# Mutating a nanobody against a SecB-like protein

The target is the preprotein translocase subunit SecB-like protein from Saprospira grandis.

Target sequence: MKLKLSKTIAPEFYLKHVPKATELVEAKLNLGFKQIYPSEQARRFDIQFHLNLLVPEGYELQVVYTAIFSTEEDIDEQFKTSDFPRVNAPAIAYPFLRAFVGQLSLNAGYKALLLPSINFTEFKQ

Starting nanobody, numbered sequentially like the target: EVQLVESGGGLVQAGDSLRLSCTASGRTSSRSSMAWFRQAPGKEREFVSVIFRSFGSTDYADSVRGRFSISADSAKNTVYLQMNSLKPEDTAVYYCAVPGPNSISNTNDEEYFDHWGQGTQVTVSS

The predicted pose of the binder on its target:
Amino acid sequence: MKLKLSKTIAPEFYLKHVPKATELVEAKLNLGFKQIYPSEQARRFDIQFHLNLLVPEGYELQVVYTAIFSTEEDIDEQFKTSDFPRVNAPAIAYPFLRAFVGQLSLNAGYKALLLPSINFTEFKQ
Amino acid sequence: EVQLVESGGGLVQAGDSLRLSCTASGRTSSRSSMAWFRQAPGKEREFVSVIFRSFGSTDYADSVRGRFSISADSAKNTVYLQMNSLKPEDTAVYYCAVPGPNSISNTNDEEYFDHWGQGTQVTVSS
């Protein structure tokens, strides 16, 4: 089955001054991801990232980032447990989140943040 | 260090409602997610619900969707699980959890969460 990344969107994000973060030796990164199967959307699923960063330059960055995928065929339970939504889709979407974060930090007047590489085969379910 | 204290568990009849609380203390300064998991006797711990406190979005396990509701009180650093229409199969120890400062994983998986409460028992009799 072919996956097509149709759209990426950051529906919510903020960057906020946090002076205490300057006490950190290194950035603290919390990144969660999940699959969303919207009701009555037989050929759509989303990968949603929840990013929380605390950065030694003295700020916090929080991002909700959604990558919208379409499929050539209807999504069934076999698809949902497969590597397509669990590994391939997050791997396709993540570089867009990395780019968004890098540009956002730079445009806000900070050093461009480089999120680490992630191997999505390492996660269960 | 993060400390999580659950409360509100007890013995109830099928069809009853119960409200669990989880209060976080310590260095949970980010507005990261807080989640509820449960473990029935002889079973693996399973995801129940999560709230992403930054923007208030929520998610639920299919077995509880429509019956349970998660909410947060940011001023008290507390998350609630309202459990309605309880069934005997909801009997379990309920744990709250928060991710660690460097957690990367699927948001509904146990491995995403580093800090866990002691748990509160919920028993639903038929």

Every structure and binding outcome here is a computed prediction, not a measurement.

## CDR3 and the strand around target G32

Round one mutates the binder with S32G+Y112P. What the pair does, basically, is cut predicted binding sharply. Binder S32, in CDR1, has no steady contact, while Y112, in CDR3, hydrogen-bonds to target N30 and rests against N30, L31 and G32. The variant cannot be placed on the target with confidence. Proline removes the aromatic ring and constrains the backbone, but either mutation could be responsible. The starting sequence remains the working design.

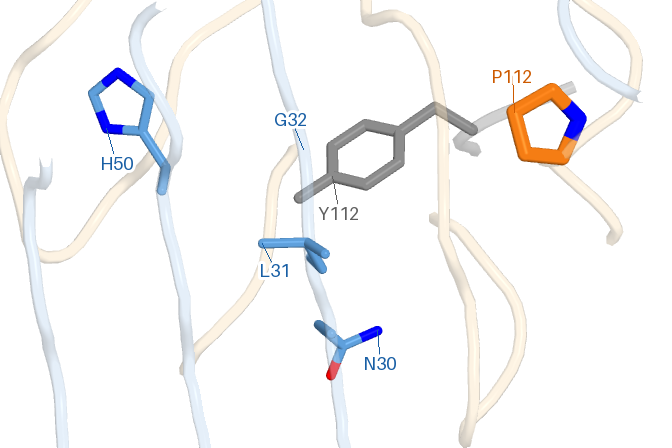
Y112P near target N30, L31, G32 and H50, with the old side chain gray, the new one orange and target residues blue. Here and below, any dashes link polar atoms that lie close in one sampled model; the description keeps to bonds found in a majority of the models.

The T107A variant, in round two, is a stronger predicted binder and becomes the working design. This CDR3 threonine touches target G32 and F33 and forms a backbone hydrogen bond with F33. Alanine keeps that bond and the G32 contact, and binder F52 now reaches target K34. A smaller side chain may let the chains settle together, though a few other contacts disappear.

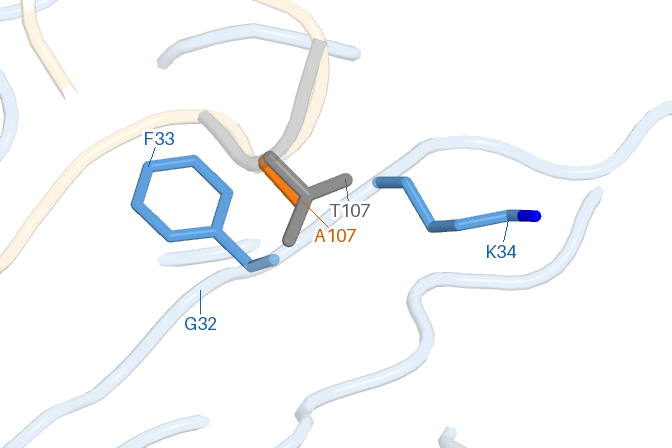
T107A beside target G32, F33 and K34.

Next, F52M+S105N may render the binder less potent in the predictions, so both are dropped. In CDR2, binder F52 lies against target K34 and H50, whereas methionine reaches only H50. In CDR3, asparagine preserves serine's backbone bonds to target L31 and F33 and its contact with F123. The visible loss points toward the methionine, but this round cannot separate the two.

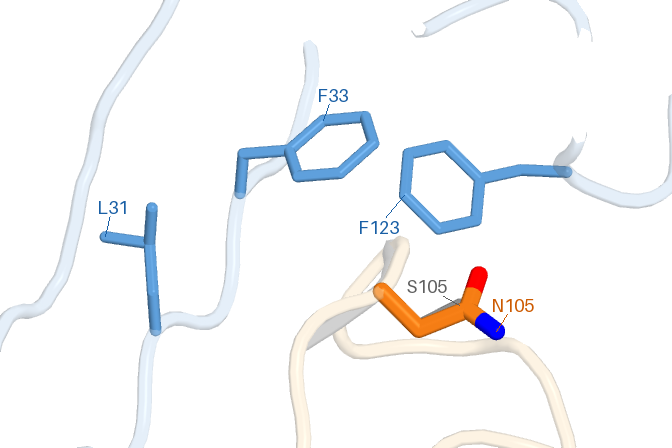
S105N with target L31, F33 and F123.

Relative to the working design, S103Y+D109S probably binds far worse. Both sit in CDR3, where S103 pairs its backbone with target L31 and D109 forms a salt bridge with target R86. No reliable bound structure emerges for the variant. Crowding by tyrosine and loss of the charge pair are both plausible causes.

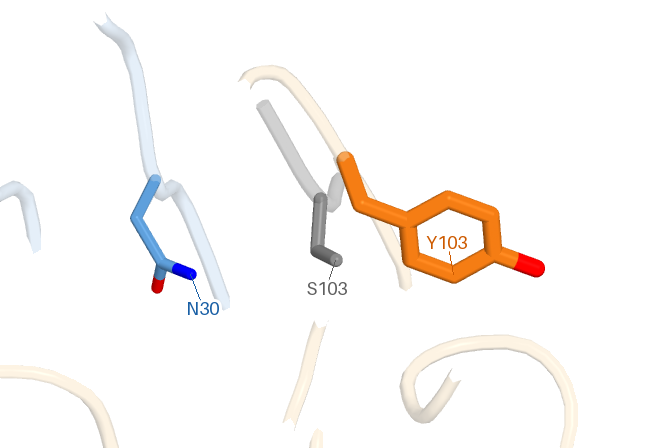
S103Y near target N30.

## CDR2 and target Q62

With S32T+S54T, the modelled complex holds about as well as before, and neither mutation is kept. Binder position 32 goes from grazing target N52 to having no steady partner. In CDR2, S54 hydrogen-bonds to target N52 and Q62; threonine keeps the Q62 bond and trades the other for contact with Y14. The exchange appears roughly even.

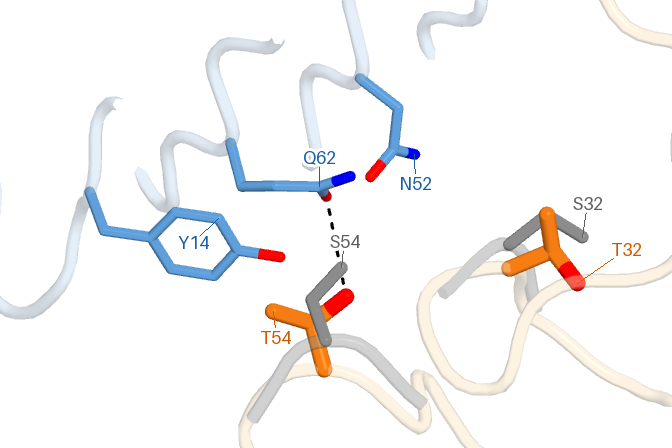
S54T and S32T, shown with target Y14, N52 and Q62.

What S54D does is essentially leave predicted binding as it was. Aspartate gives up both of serine's hydrogen bonds and makes one to target H50 instead. With several polar partners nearby, this position seems able to accommodate different small polar side chains. The working design keeps serine.

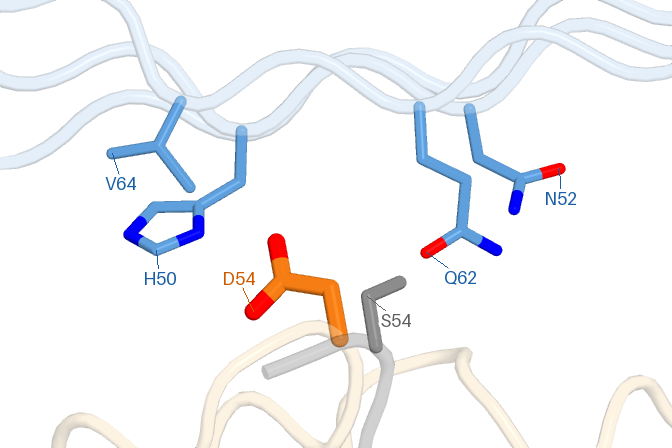
S54D among target H50, N52, Q62 and V64.

## The CDR3 backbone and its neighbours

The A107L variant is a weaker predicted binder than the working design and is set aside. Leucine retains the backbone bond to target F33 and spreads across G32, F33, K34 and H50, well beyond alanine's reach. However, binder F52 loses target K34, and binder S54 and Y112 each lose a hydrogen bond. The extra bulk probably intrudes on space that neighbouring residues use better.

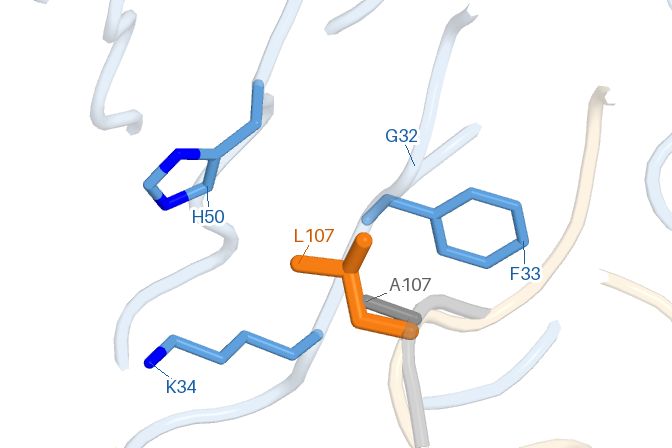
A107L against target G32, F33, K34 and H50.

S105G may make the binder more potent, according to the predictions, and it joins T107A in the working design. Glycine gives up serine's contact with target F123 but keeps both backbone bonds to L31 and F33. Binder S103 regains a bond to target N30, and target K34 swaps its salt bridge with binder D59 for hydrogen bonds to S57 and T58. Position 105 seems to work mainly through its backbone, and glycine's flexibility may ease the pairing with the target strand.

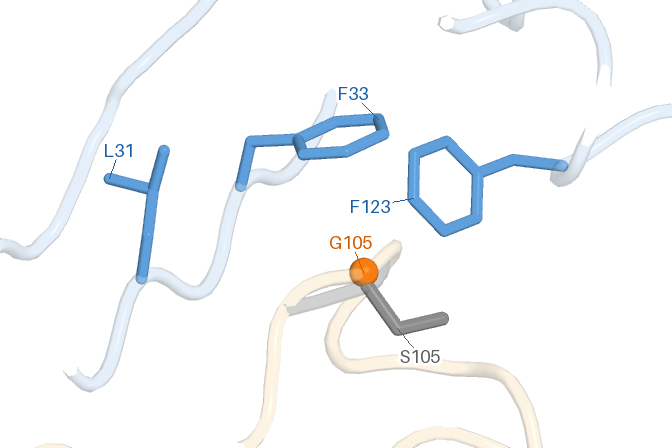
S105G alongside target L31, F33 and F123.

Compared with this new working design, Y112F probably binds about the same. Removing the hydroxyl costs the hydrogen bonds to target N30 and the G32 backbone, but the ring still covers L31 and G32. That suggests the ring does most of the useful work. Tyrosine stays.

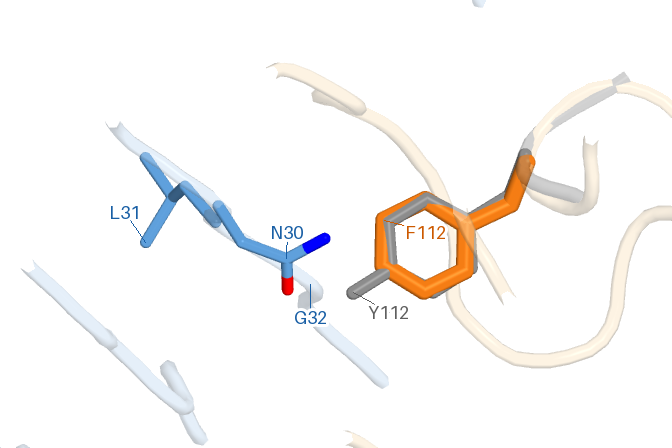
Y112F over target N30, L31 and G32.

Owing to Y112D, the predicted complex weakens greatly, and the mutation is discarded. Aspartate makes none of tyrosine's contacts and only brushes target F123, while contacts shift in all three binder loops. Target G32 has no side chain, so it leaves a flat patch that a ring can cover. A short, charged group is probably a poor substitute.

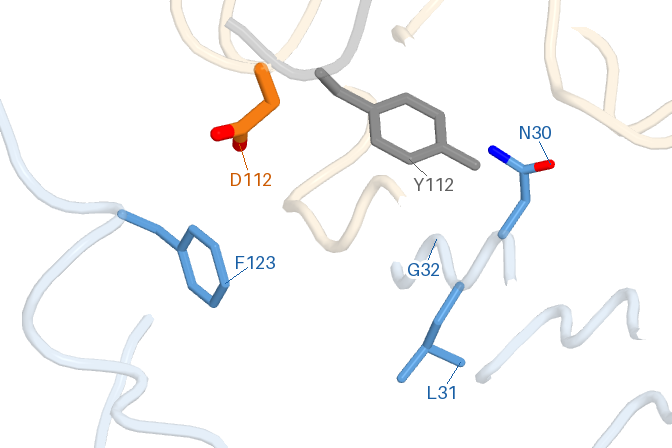
Y112D with target N30, L31, G32 and F123.

What N108S amounts to is no real change in predicted binding. Neither asparagine nor serine at this CDR3 position has a steady partner on the target, which fits the outcome. The working design is unchanged.

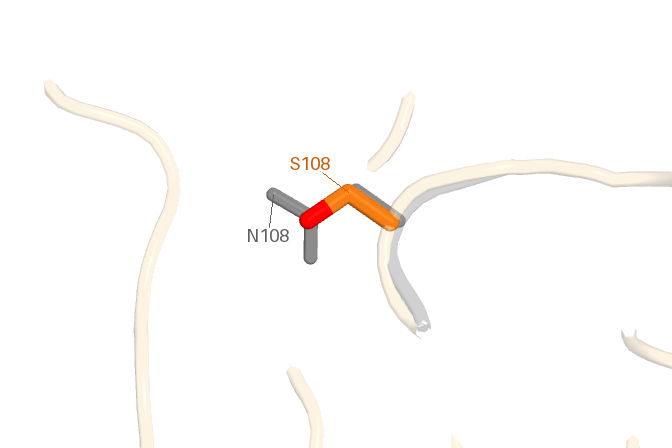
N108S, with no target residue close enough to be drawn.

## Around target K34 and H50

The D59Y variant is much like the working design in predicted binding and is not adopted. In CDR2, aspartate touches only target K34, whereas tyrosine lies against K34, I36 and H50 and hydrogen-bonds to Q48 and H50. Nearby, binder S57 and T58 lose their bonds to K34 as N108 gains one. The gains and losses may cancel, so a larger footprint need not be an improvement.

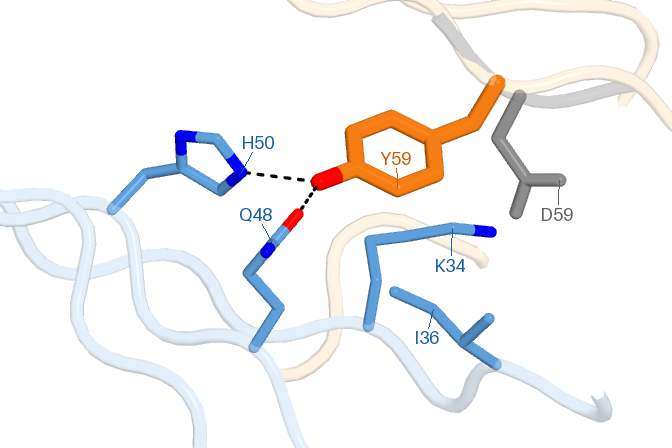
D59Y among target K34, I36, Q48 and H50.

A107T, which restores the original residue, may leave the binder about equally potent in the predictions. Threonine keeps the backbone bond to target F33 and again touches G32 and F33, while binder S57 and S103 each lose a hydrogen bond. Alanine stays, but its earlier advantage is not evident now that glycine occupies position 105. A mutation's value can evidently depend on its neighbours.

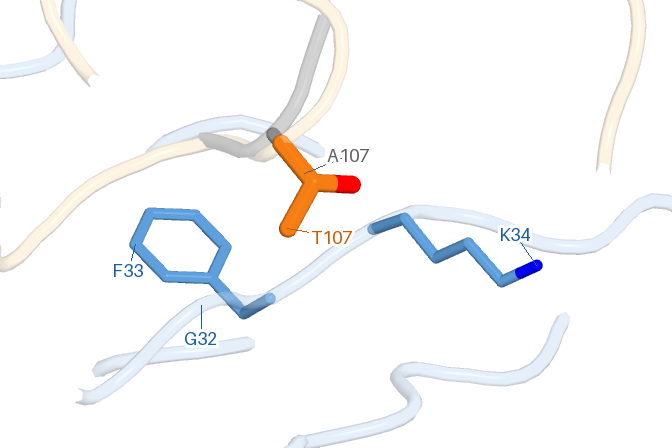
A107T beside target G32, F33 and K34.

Relative to the working design, F55Y probably binds about equally well. This CDR2 phenylalanine nestles against target E12, F13, Y14, Q62 and V64. Tyrosine keeps E12 and V64 and exchanges the rest for P11 and H50, with no new hydrogen bond. The patch appears to accept either ring, and phenylalanine is retained.

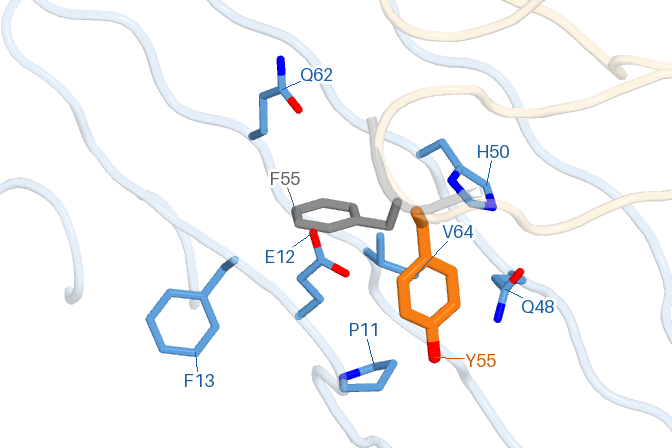
F55Y with target P11, E12, F13, Q48, H50, Q62 and V64.

With F52Q, the modelled complex weakens, so the mutation is dropped. Glutamine still touches target H50 but misses K34, as methionine did. Binder D59 recovers its salt bridge with K34, while S54, S57 and T58 each lose a hydrogen bond. A flexible polar side chain probably cannot replace a broad ring lying against both the histidine and the lysine's hydrocarbon stem.

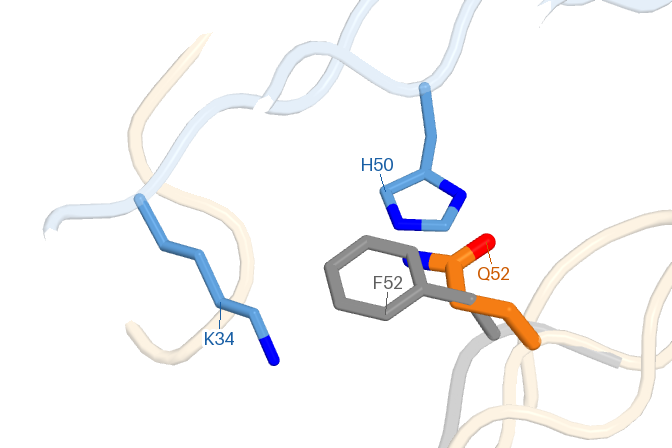
F52Q next to target K34 and H50.

What F52L does is reduce predicted binding steeply, and it too is discarded. Leucine likewise holds target H50 and loses K34. Binder S54 loses its bond to target N52, and F55 slips off target F13. Hydrophobicity alone seems insufficient here, which points to the ring's shape and reach. The contacts do not clearly explain why the drop is larger than with glutamine.

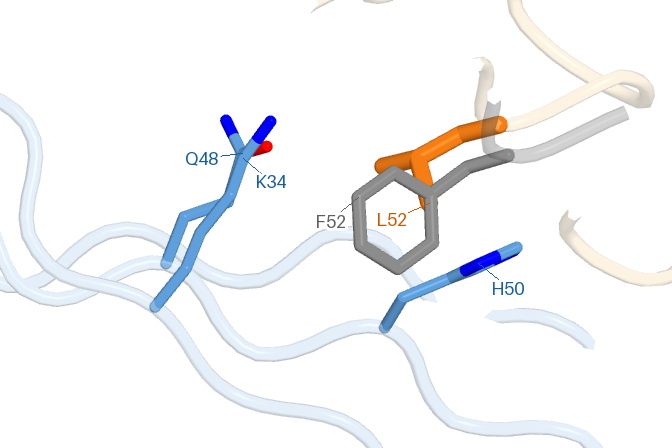
F52L near target K34, Q48 and H50.

The S57T+N108S variant is a stronger predicted binder and becomes the working design. In CDR2, S57 hydrogen-bonds to target K34 and Q48, whereas threonine, with its extra methyl group, leans on H50. Binder S108 now bonds to K34, which also gains a salt bridge with D59 and contacts with V50 and A107 of the binder. Since N108S alone made little difference, the gain presumably needs S57T, either by itself or together with the serine.

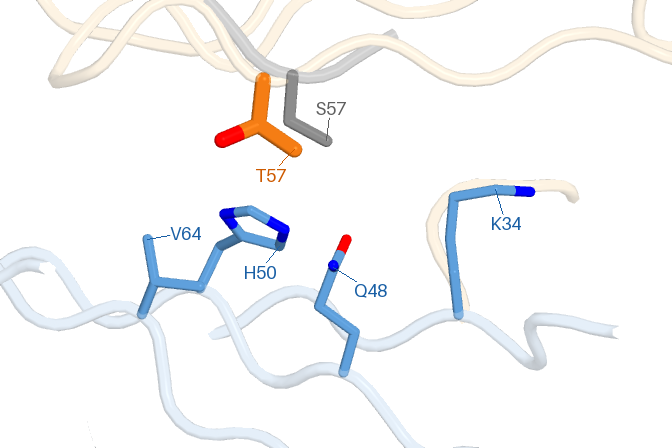
S57T with target K34, Q48, H50 and V64.

## Back to the patch at target G32

Tried on this updated working design, Y112F may again leave predicted potency about where it was. The ring stays on target L31 and G32, the hydroxyl's two hydrogen bonds vanish, and binder S103 loses its bond to target N30. Seeing the same outcome in two backgrounds supports the idea that the hydroxyl is optional. The working design keeps tyrosine.

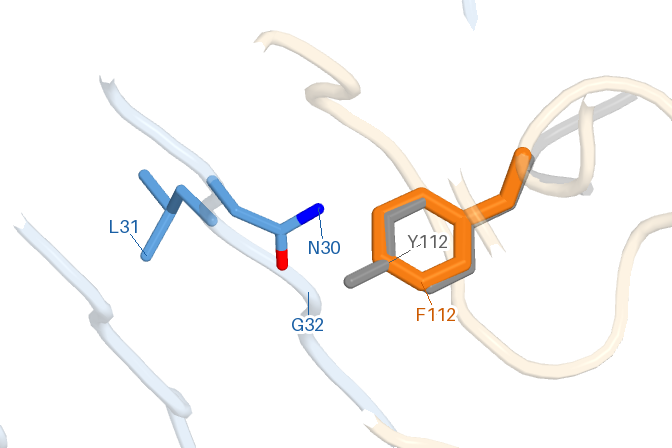
Y112F against target N30, L31 and G32.

## The whole interface

The best design overall carries S57T+S105G+T107A+N108S. It is predicted to bind far better than the starting nanobody, and its interface is modelled with confidence.

Final sequence: EVQLVESGGGLVQAGDSLRLSCTASGRTSSRSSMAWFRQAPGKEREFVSVIFRSFGTTDYADSVRGRFSISADSAKNTVYLQMNSLKPEDTAVYYCAVPGPNSIGNASDEEYFDHWGQGTQVTVSS

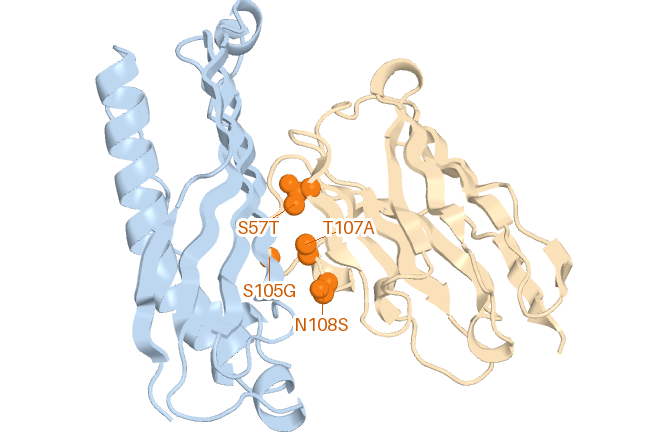
The whole final complex, with the target pale blue, the binder pale orange and side chains that differ from the start as orange spheres.

The predictions favor a CDR3 that runs along the target strand from L29 to Q35, with binder positions 103, 105 and 107 pairing backbone to backbone with target L31 and F33. Small residues suit this stretch: glycine at 105, and alanine or threonine at 107 rather than leucine. Binder I104 adds hydrophobic contact with target L29, L31 and I118, though it was never varied.

They also favor aromatic rings at binder positions 52 and 112. Phenylalanine at 52 spans target K34 and H50, while tyrosine or phenylalanine at 112 covers L31 and G32. Either ring serves at binder 55, near target E12 and V64. Around target K34 and H50, the favored combination is threonine at binder 57 with serine at 108, while binder 54 and 59 tolerate the alternatives tried.

The main things to avoid, by these predictions, are losing the ring at 52 or 112 and adding bulk at 107. Binder S103 and D109, the latter paired with target R86, also deserve caution, since changing them together carries a large predicted cost.